# Shaping a minibinder against a thioesterase domain-containing protein

The target is a thioesterase domain-containing protein from Gammaproteobacteria.

Target sequence: MTGERDARCAELEATLHREVPLSGHMGVAVEAYDGESLGLSADFERNINIHGTAFGGSLYSACALCGWGLLHLKFGELGLAAQIVLSAGEIRYLRPVKRHIEVRCSLPDDYPGFIQRLQERGKARLALQAGILADGEPAVAFRGEYAGILKRP

Starting minibinder: DDDDDDDDDTVNVTIIAEYDKDKGEVKVVVRAPGNADVYVDVYIRPAKKPGEVRVTIIIIVRDKDTGNKTIFVVEVEFPR

Every structure and every change in binding described here comes from computation rather than measurement.

## Strand 5 and the target helix around Q119

What should we predict for target engagement after K69R/I71M, both on the binder's strand 5? Probably weaker engagement. Arginine does what lysine did, hydrogen bonding to the backbone of target G79 and lying against Q119. Methionine keeps isoleucine's contacts with target I115, Q116 and Q119 but loses E120, and binder V73 slips off target Q116. A flexible chain may fit this helix less snugly than a branched one.

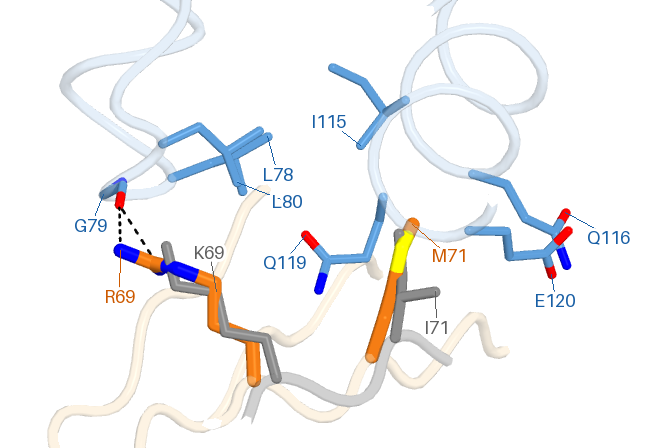
I71M and K69R near target G79, I115, Q116, Q119 and E120, with old side chains in gray, new ones in orange and target residues in blue. In every panel, a dashed line is a polar contact in that particular model; the text counts only contacts that most of the models share.

What would you expect K69A/I71P to do to binding strength, if anything? Probably weaken it greatly. The complex can no longer be modelled with confidence. Alanine is too short to reach target G79 as lysine did, and proline lacks the backbone NH that a strand uses to pair with its neighbor, so either swap could be responsible.

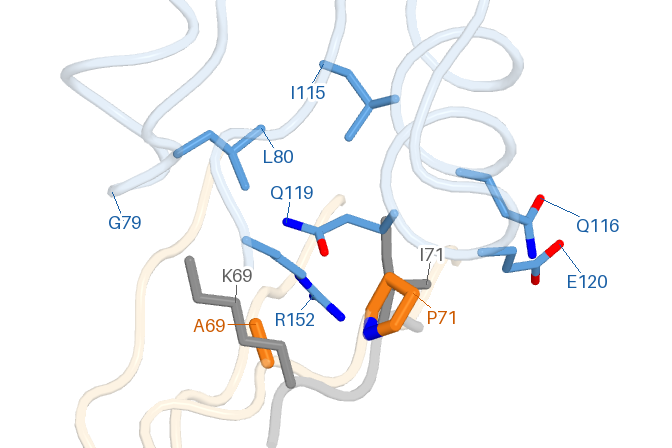
I71P and K69A, with target G79, I115, Q116, Q119 and E120.

## The sheet facing target K74, L78 and Y111

If the D41E/I71V variant were made, would it lose grip on the target? Yes, its predicted grip loosens sharply, leaving no reliable placement. Binder D41, on strand 3, forms a salt bridge with target K74 and a hydrogen bond with Y111, but also sits near the like-charged E77. Glutamate may push that charge into a worse spot, while valine offers the target helix less surface than isoleucine.

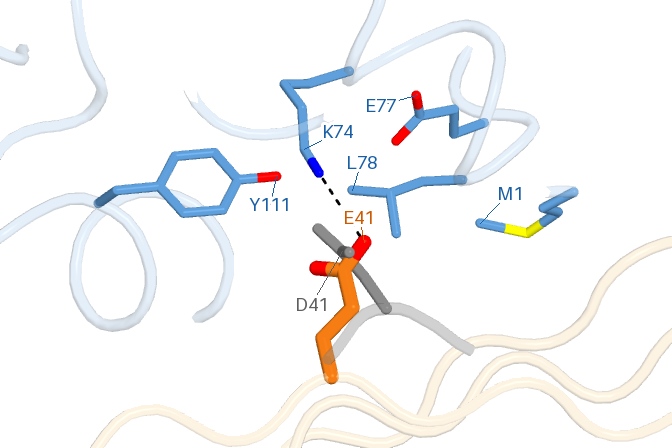
D41E beside target K74, E77, L78 and Y111.

True or false: does D41A/I58Y change predicted binding very little? False; it deteriorates badly, and the binder's position becomes uncertain. Alanine cannot make the bonds to target K74 and Y111. On strand 4, binder I58 nestles against target Y111, P112 and I115, where a tyrosine ring may be too bulky.

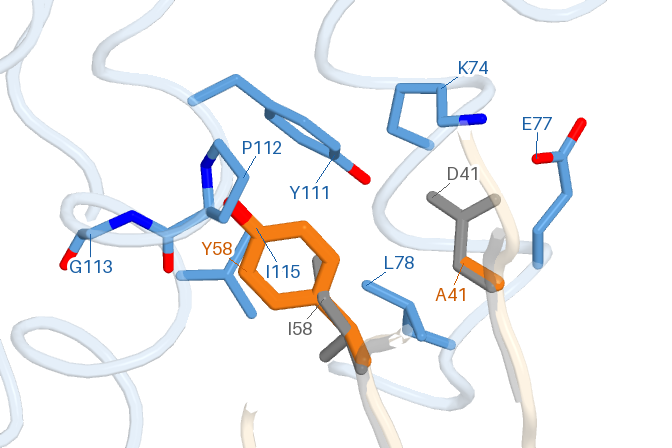
I58Y and D41A laid onto the earlier design's pose, with target K74, E77, Y111, P112 and I115.

What consequence would you predict for R31I/Y39D? Probably far weaker engagement, with no dependable complex. Binder R31, on strand 2, has no lasting contact with the target, but Y39, on strand 3, covers target L78 and G79. Aspartate replaces that ring with a negative charge near a leucine and the acidic E77, a plausible mismatch, though an effect of R31I on the fold cannot be excluded.

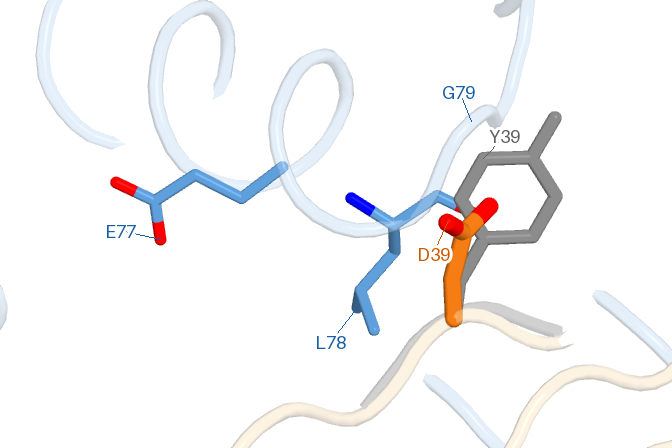
Y39D laid onto the earlier design's pose, beside target E77, L78 and G79.

What, if anything, would Y43F/I58G do to the strength of binding? Probably weaken it severely. No convincing arrangement emerges. Binder Y43, on strand 3, touches target E36, L107, Y111 and P112 and hydrogen bonds to the backbone of L107 and P108. Phenylalanine keeps the ring without the hydroxyl. Glycine removes the whole side chain at 58, which could both hollow out the interface and loosen the strand.

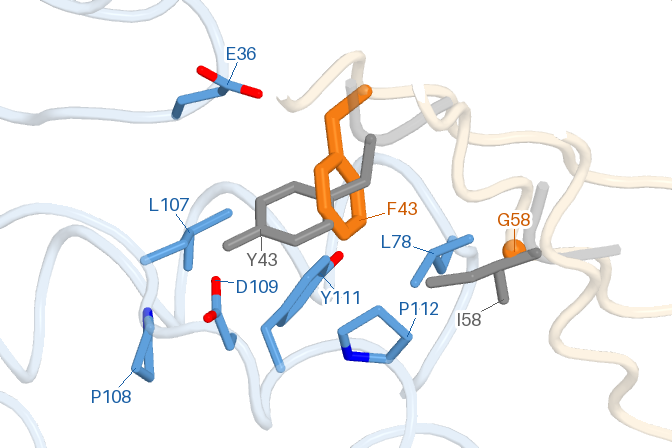
Y43F and I58G laid onto the earlier design's pose, with target L107, P108, Y111 and P112.

Would a D41Q/K69R variant lose its hold on the target? No, its hold is predicted to tighten. Glutamine gives up the salt bridge but hydrogen bonds to the backbone of target K74 and to E77 and Y111, while resting against L78. A neutral amide can donate a hydrogen bond to the carboxylate that aspartate would repel. Binder I58 and I60 also gain target L78, although I71 loses E120.

R69 again reproduces lysine's contacts, so glutamine is the likelier source of the gain, but it is not tested alone. Both swaps are carried forward, and this variant becomes the current lead.

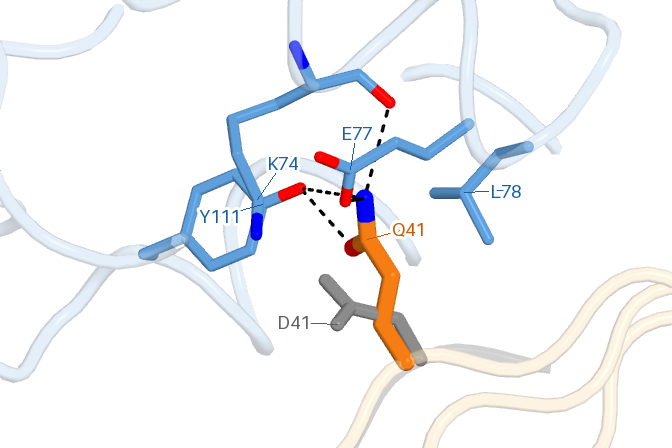
D41Q among target K74, E77, L78 and Y111.

## Strands 3 and 4, from target L78 to P112

Is it true or false that V40A/T56V leaves predicted binding close to that of the current lead? False; it deteriorates. Binder position 40 only grazes the target with either side chain. On strand 4, T56 rests against target P112, whereas the similarly sized valine hardly reaches it. Binder Y43 also loses its hydrogen bonds to the backbone of target L107, P108 and D109, suggesting a small shift across the interface.

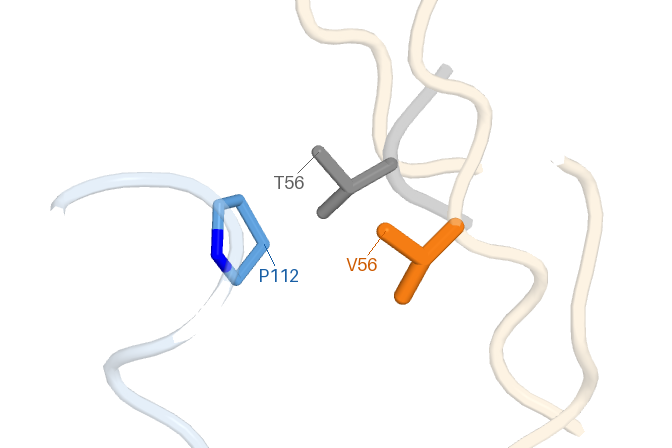
T56V next to target P112.

How do you predict Y39R/V40A will affect engagement? It probably weakens. Arginine still lies along target L78 but loses tyrosine's contact with G79, and position 40 remains marginal. Binder R69 gains a backbone hydrogen bond with target Q119, while Y43 loses touch with D109. A flat ring may cover this patch better than a slender, charged chain.

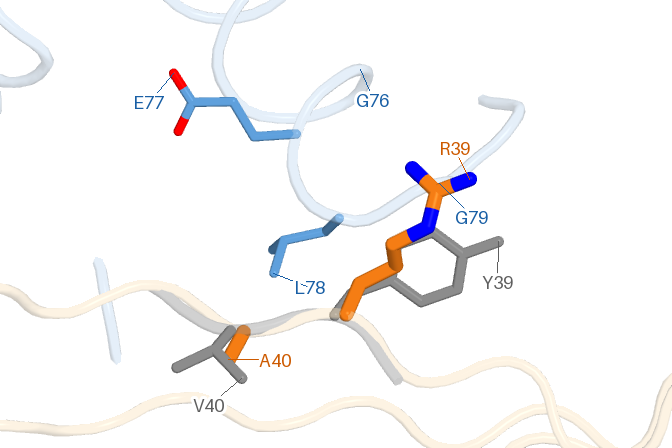
Y39R and V40A near target G76, E77, L78 and G79.

What would you expect of binding strength with Q41N/R45L? Probably a steep drop, as the partners no longer settle into a trustworthy complex. Asparagine keeps the amide but may be too short to link target K74, E77 and Y111. Further along strand 3, binder R45 forms salt bridges with target E36 and D109 and hydrogen bonds to the backbone of L107. Leucine's side chain can do none of this.

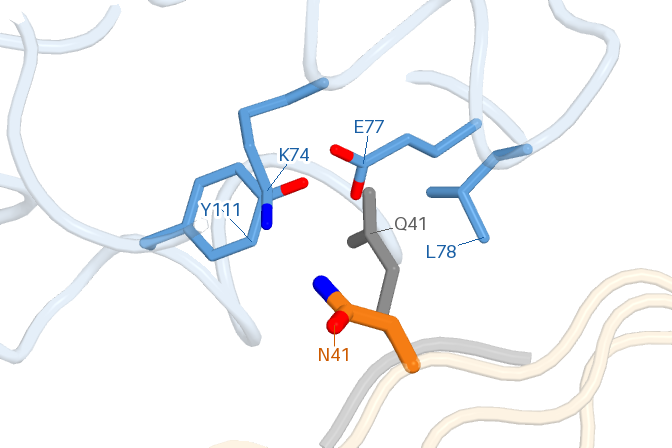
Q41N laid onto the earlier design's pose, with target K74, E77, L78 and Y111.

If we made Y43F/E75Q, would the binder's grip loosen? No, the modelled grip tightens. Phenylalanine forfeits the hydrogen bonds to the backbone of target L107, P108 and D109, yet stays against L107, D109 and P112 and adds Y111. A plain ring may suit this partly nonpolar patch without a hydroxyl to accommodate. Binder position 75, on strand 5, has no persistent target contact before or after, though removing its charge could matter indirectly.

Both swaps join the current lead. Since Y43F is tolerated here, glycine at 58 looks the likelier problem in Y43F/I58G.

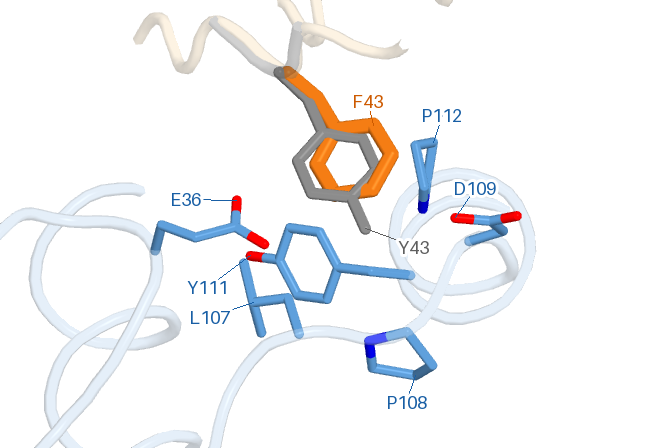
Y43F with target L107, P108, D109, Y111 and P112.

True or false: next to the current lead, does Y39R/I58M make little difference? False; predicted binding deteriorates. Arginine finds a hydrogen bond to the backbone of target G76 and keeps L78, but again gives up G79. Methionine retains target Y111, P112 and I115 while losing L78, and binder I71 loses target Q116. The added polar bond apparently does not make up for the looser fit.

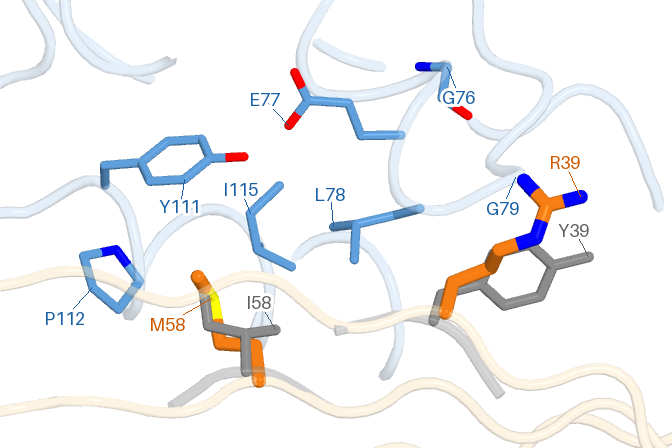
I58M and Y39R with target G76, L78, G79, Y111, P112 and I115.

## The acidic loops and the hydrophobic center

What is your prediction for engagement with R45K/I60V? Probably weaker engagement. Lysine keeps the positive charge, yet only brushes target D109, losing arginine's salt bridges and its bond to the L107 backbone. On strand 4, the shorter valine holds target L78 but no longer reaches L80. Binder F43 trades target D109 and P112 for E36, and R69 leaves Q119, although Y39 gains E77.

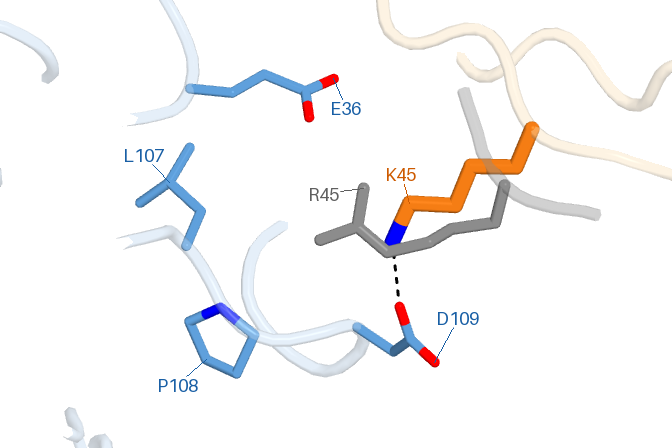
R45K near target E36, L107, P108 and D109.

Would you expect I58V/R69Y to alter binding strength? It probably weakens it greatly. Valine is just one carbon smaller than isoleucine, yet it loses target L78, Y111 and I115 and keeps only P112. Tyrosine stays against target Q119 but lacks the hydrogen bond to the G79 backbone that lysine and arginine both make. Either loss could contribute.

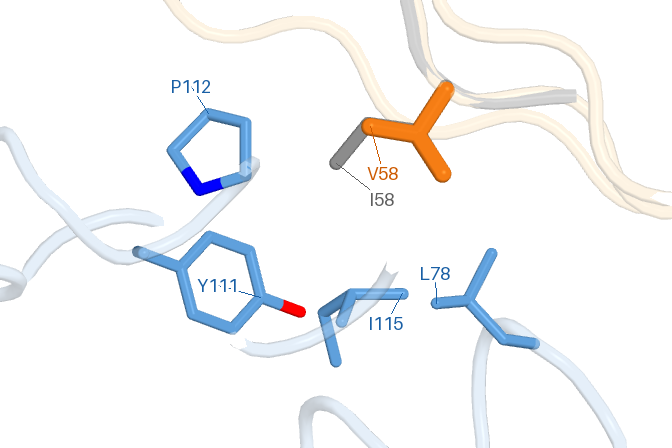
I58V with target L78, Y111, P112 and I115.

Would the Q41E/F43E variant lose grip on the target? Yes, the computed grip loosens drastically, and no well-defined complex remains. Glutamate at 41 has nearly glutamine's shape but brings negative charge back near target E77. Glutamate at 43 replaces the ring against target Y111 and P112 with another charge, close to D109. Repulsion at both places is a reasonable inference.

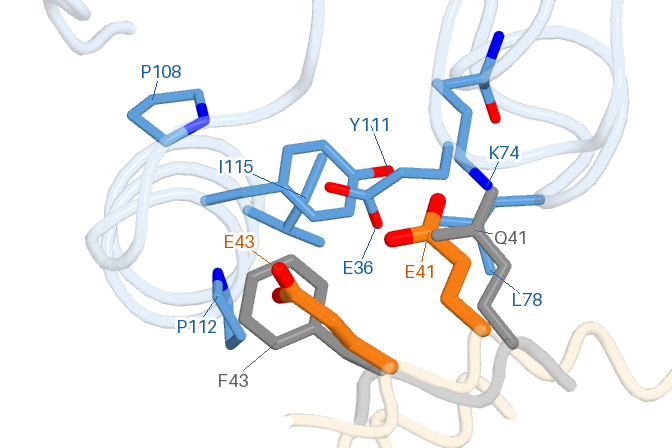
Q41E and F43E laid onto the earlier design's pose, with target E36, K74, L78, Y111 and P112.

True or false: does I58M/I60V, which keeps both positions hydrophobic, barely change predicted binding? False; it deteriorates heavily, and the binder cannot be placed with any assurance. In earlier variants, M58 lost target L78 and V60 lost L80. Together these neighbors on strand 4 may leave too little contact with the target's leucines, so shape seems to matter as well as hydrophobicity.

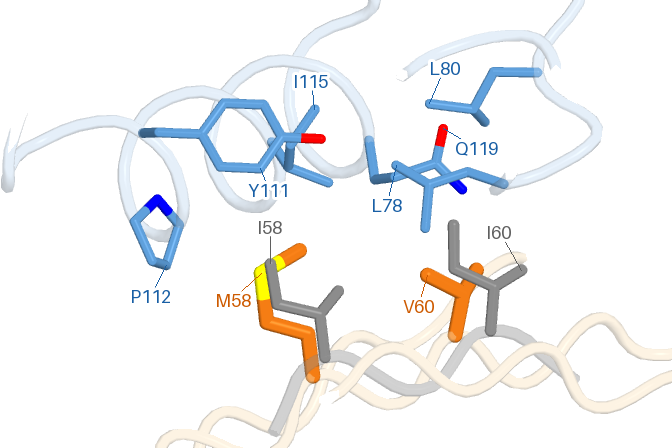
I58M and I60V with target L78, L80, Y111, P112 and I115.

What would you predict R45K/V73H does to target engagement? Probably weakens it. This time lysine forms a salt bridge with target E36, but misses D109 and the L107 backbone. On strand 5, histidine replaces valine's contact with target Q116 with a hydrogen bond and also touches P112. As in the other R45K variant, binder F43 shifts from target D109 and P112 to E36, hinting that arginine's broad head helps seat the neighboring ring.

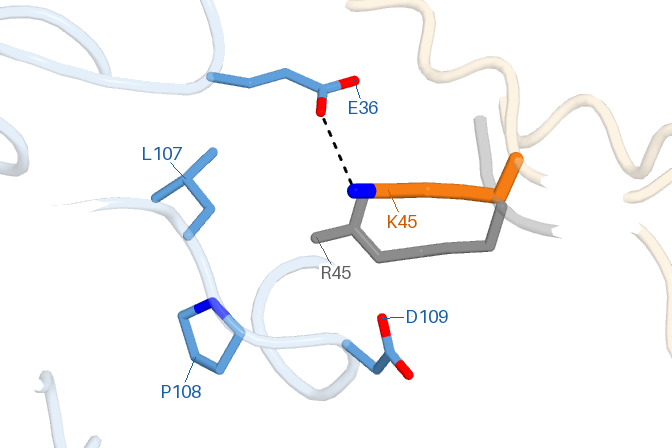
R45K beside target E36, L107, P108 and D109.

What effect on binding strength would you expect from Y39L/R45Q? Probably a large loss, with no credible bound arrangement. Leucine offers target L78 and G79 less flat surface than tyrosine, and neutral glutamine cannot form salt bridges with target E36 and D109. Their separate shares are unknown.

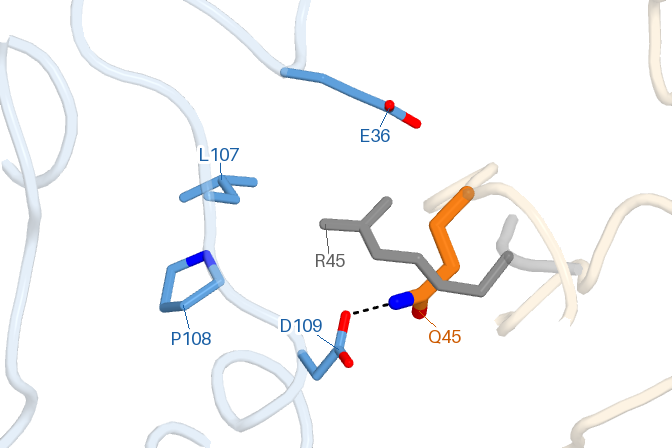
R45Q with target E36, L107, P108 and D109.

## The interface as a whole

The best design overall carries D41Q/Y43F/K69R/E75Q. It is predicted to bind far better than the starting design, with a confidently modelled interface.

Final sequence: DDDDDDDDDTVNVTIIAEYDKDKGEVKVVVRAPGNADVYVQVFIRPAKKPGEVRVTIIIIVRDKDTGNRTIFVVQVEFPR

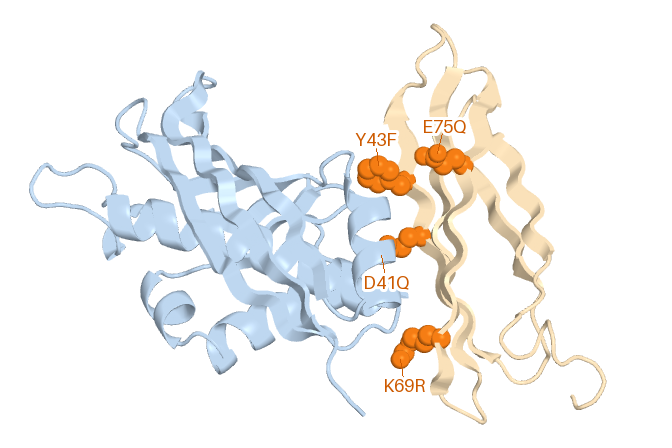
The whole final complex, with the target in pale blue, the binder in pale orange and the side chains that differ from the start as orange spheres.

So what does this target want? Because the swaps come in pairs, preferences at single positions remain inferences. At the center, the predictions favor branched hydrophobic side chains on strand 4: binder I58 against target L78, Y111, P112 and I115, and I60 against L78 and L80, with T56 alongside at P112.

On strand 3, they favor an aromatic ring at 39 over target L78 and G79, a long neutral amide at 41 among K74, E77 and Y111, and phenylalanine at 43 against L107, Y111 and P112. Position 45 does best with arginine, which spans target E36 and D109 as lysine does not. On strand 5, they favor a long basic side chain at 69 to reach the target's G79 backbone, with I71 and V73 lying along the helix around Q116.

They argue against acidic side chains at 39, 41 and 43, losing the arginine at 45, changing the size or branching at 58 and 60, and putting proline or glycine into the contacting strands.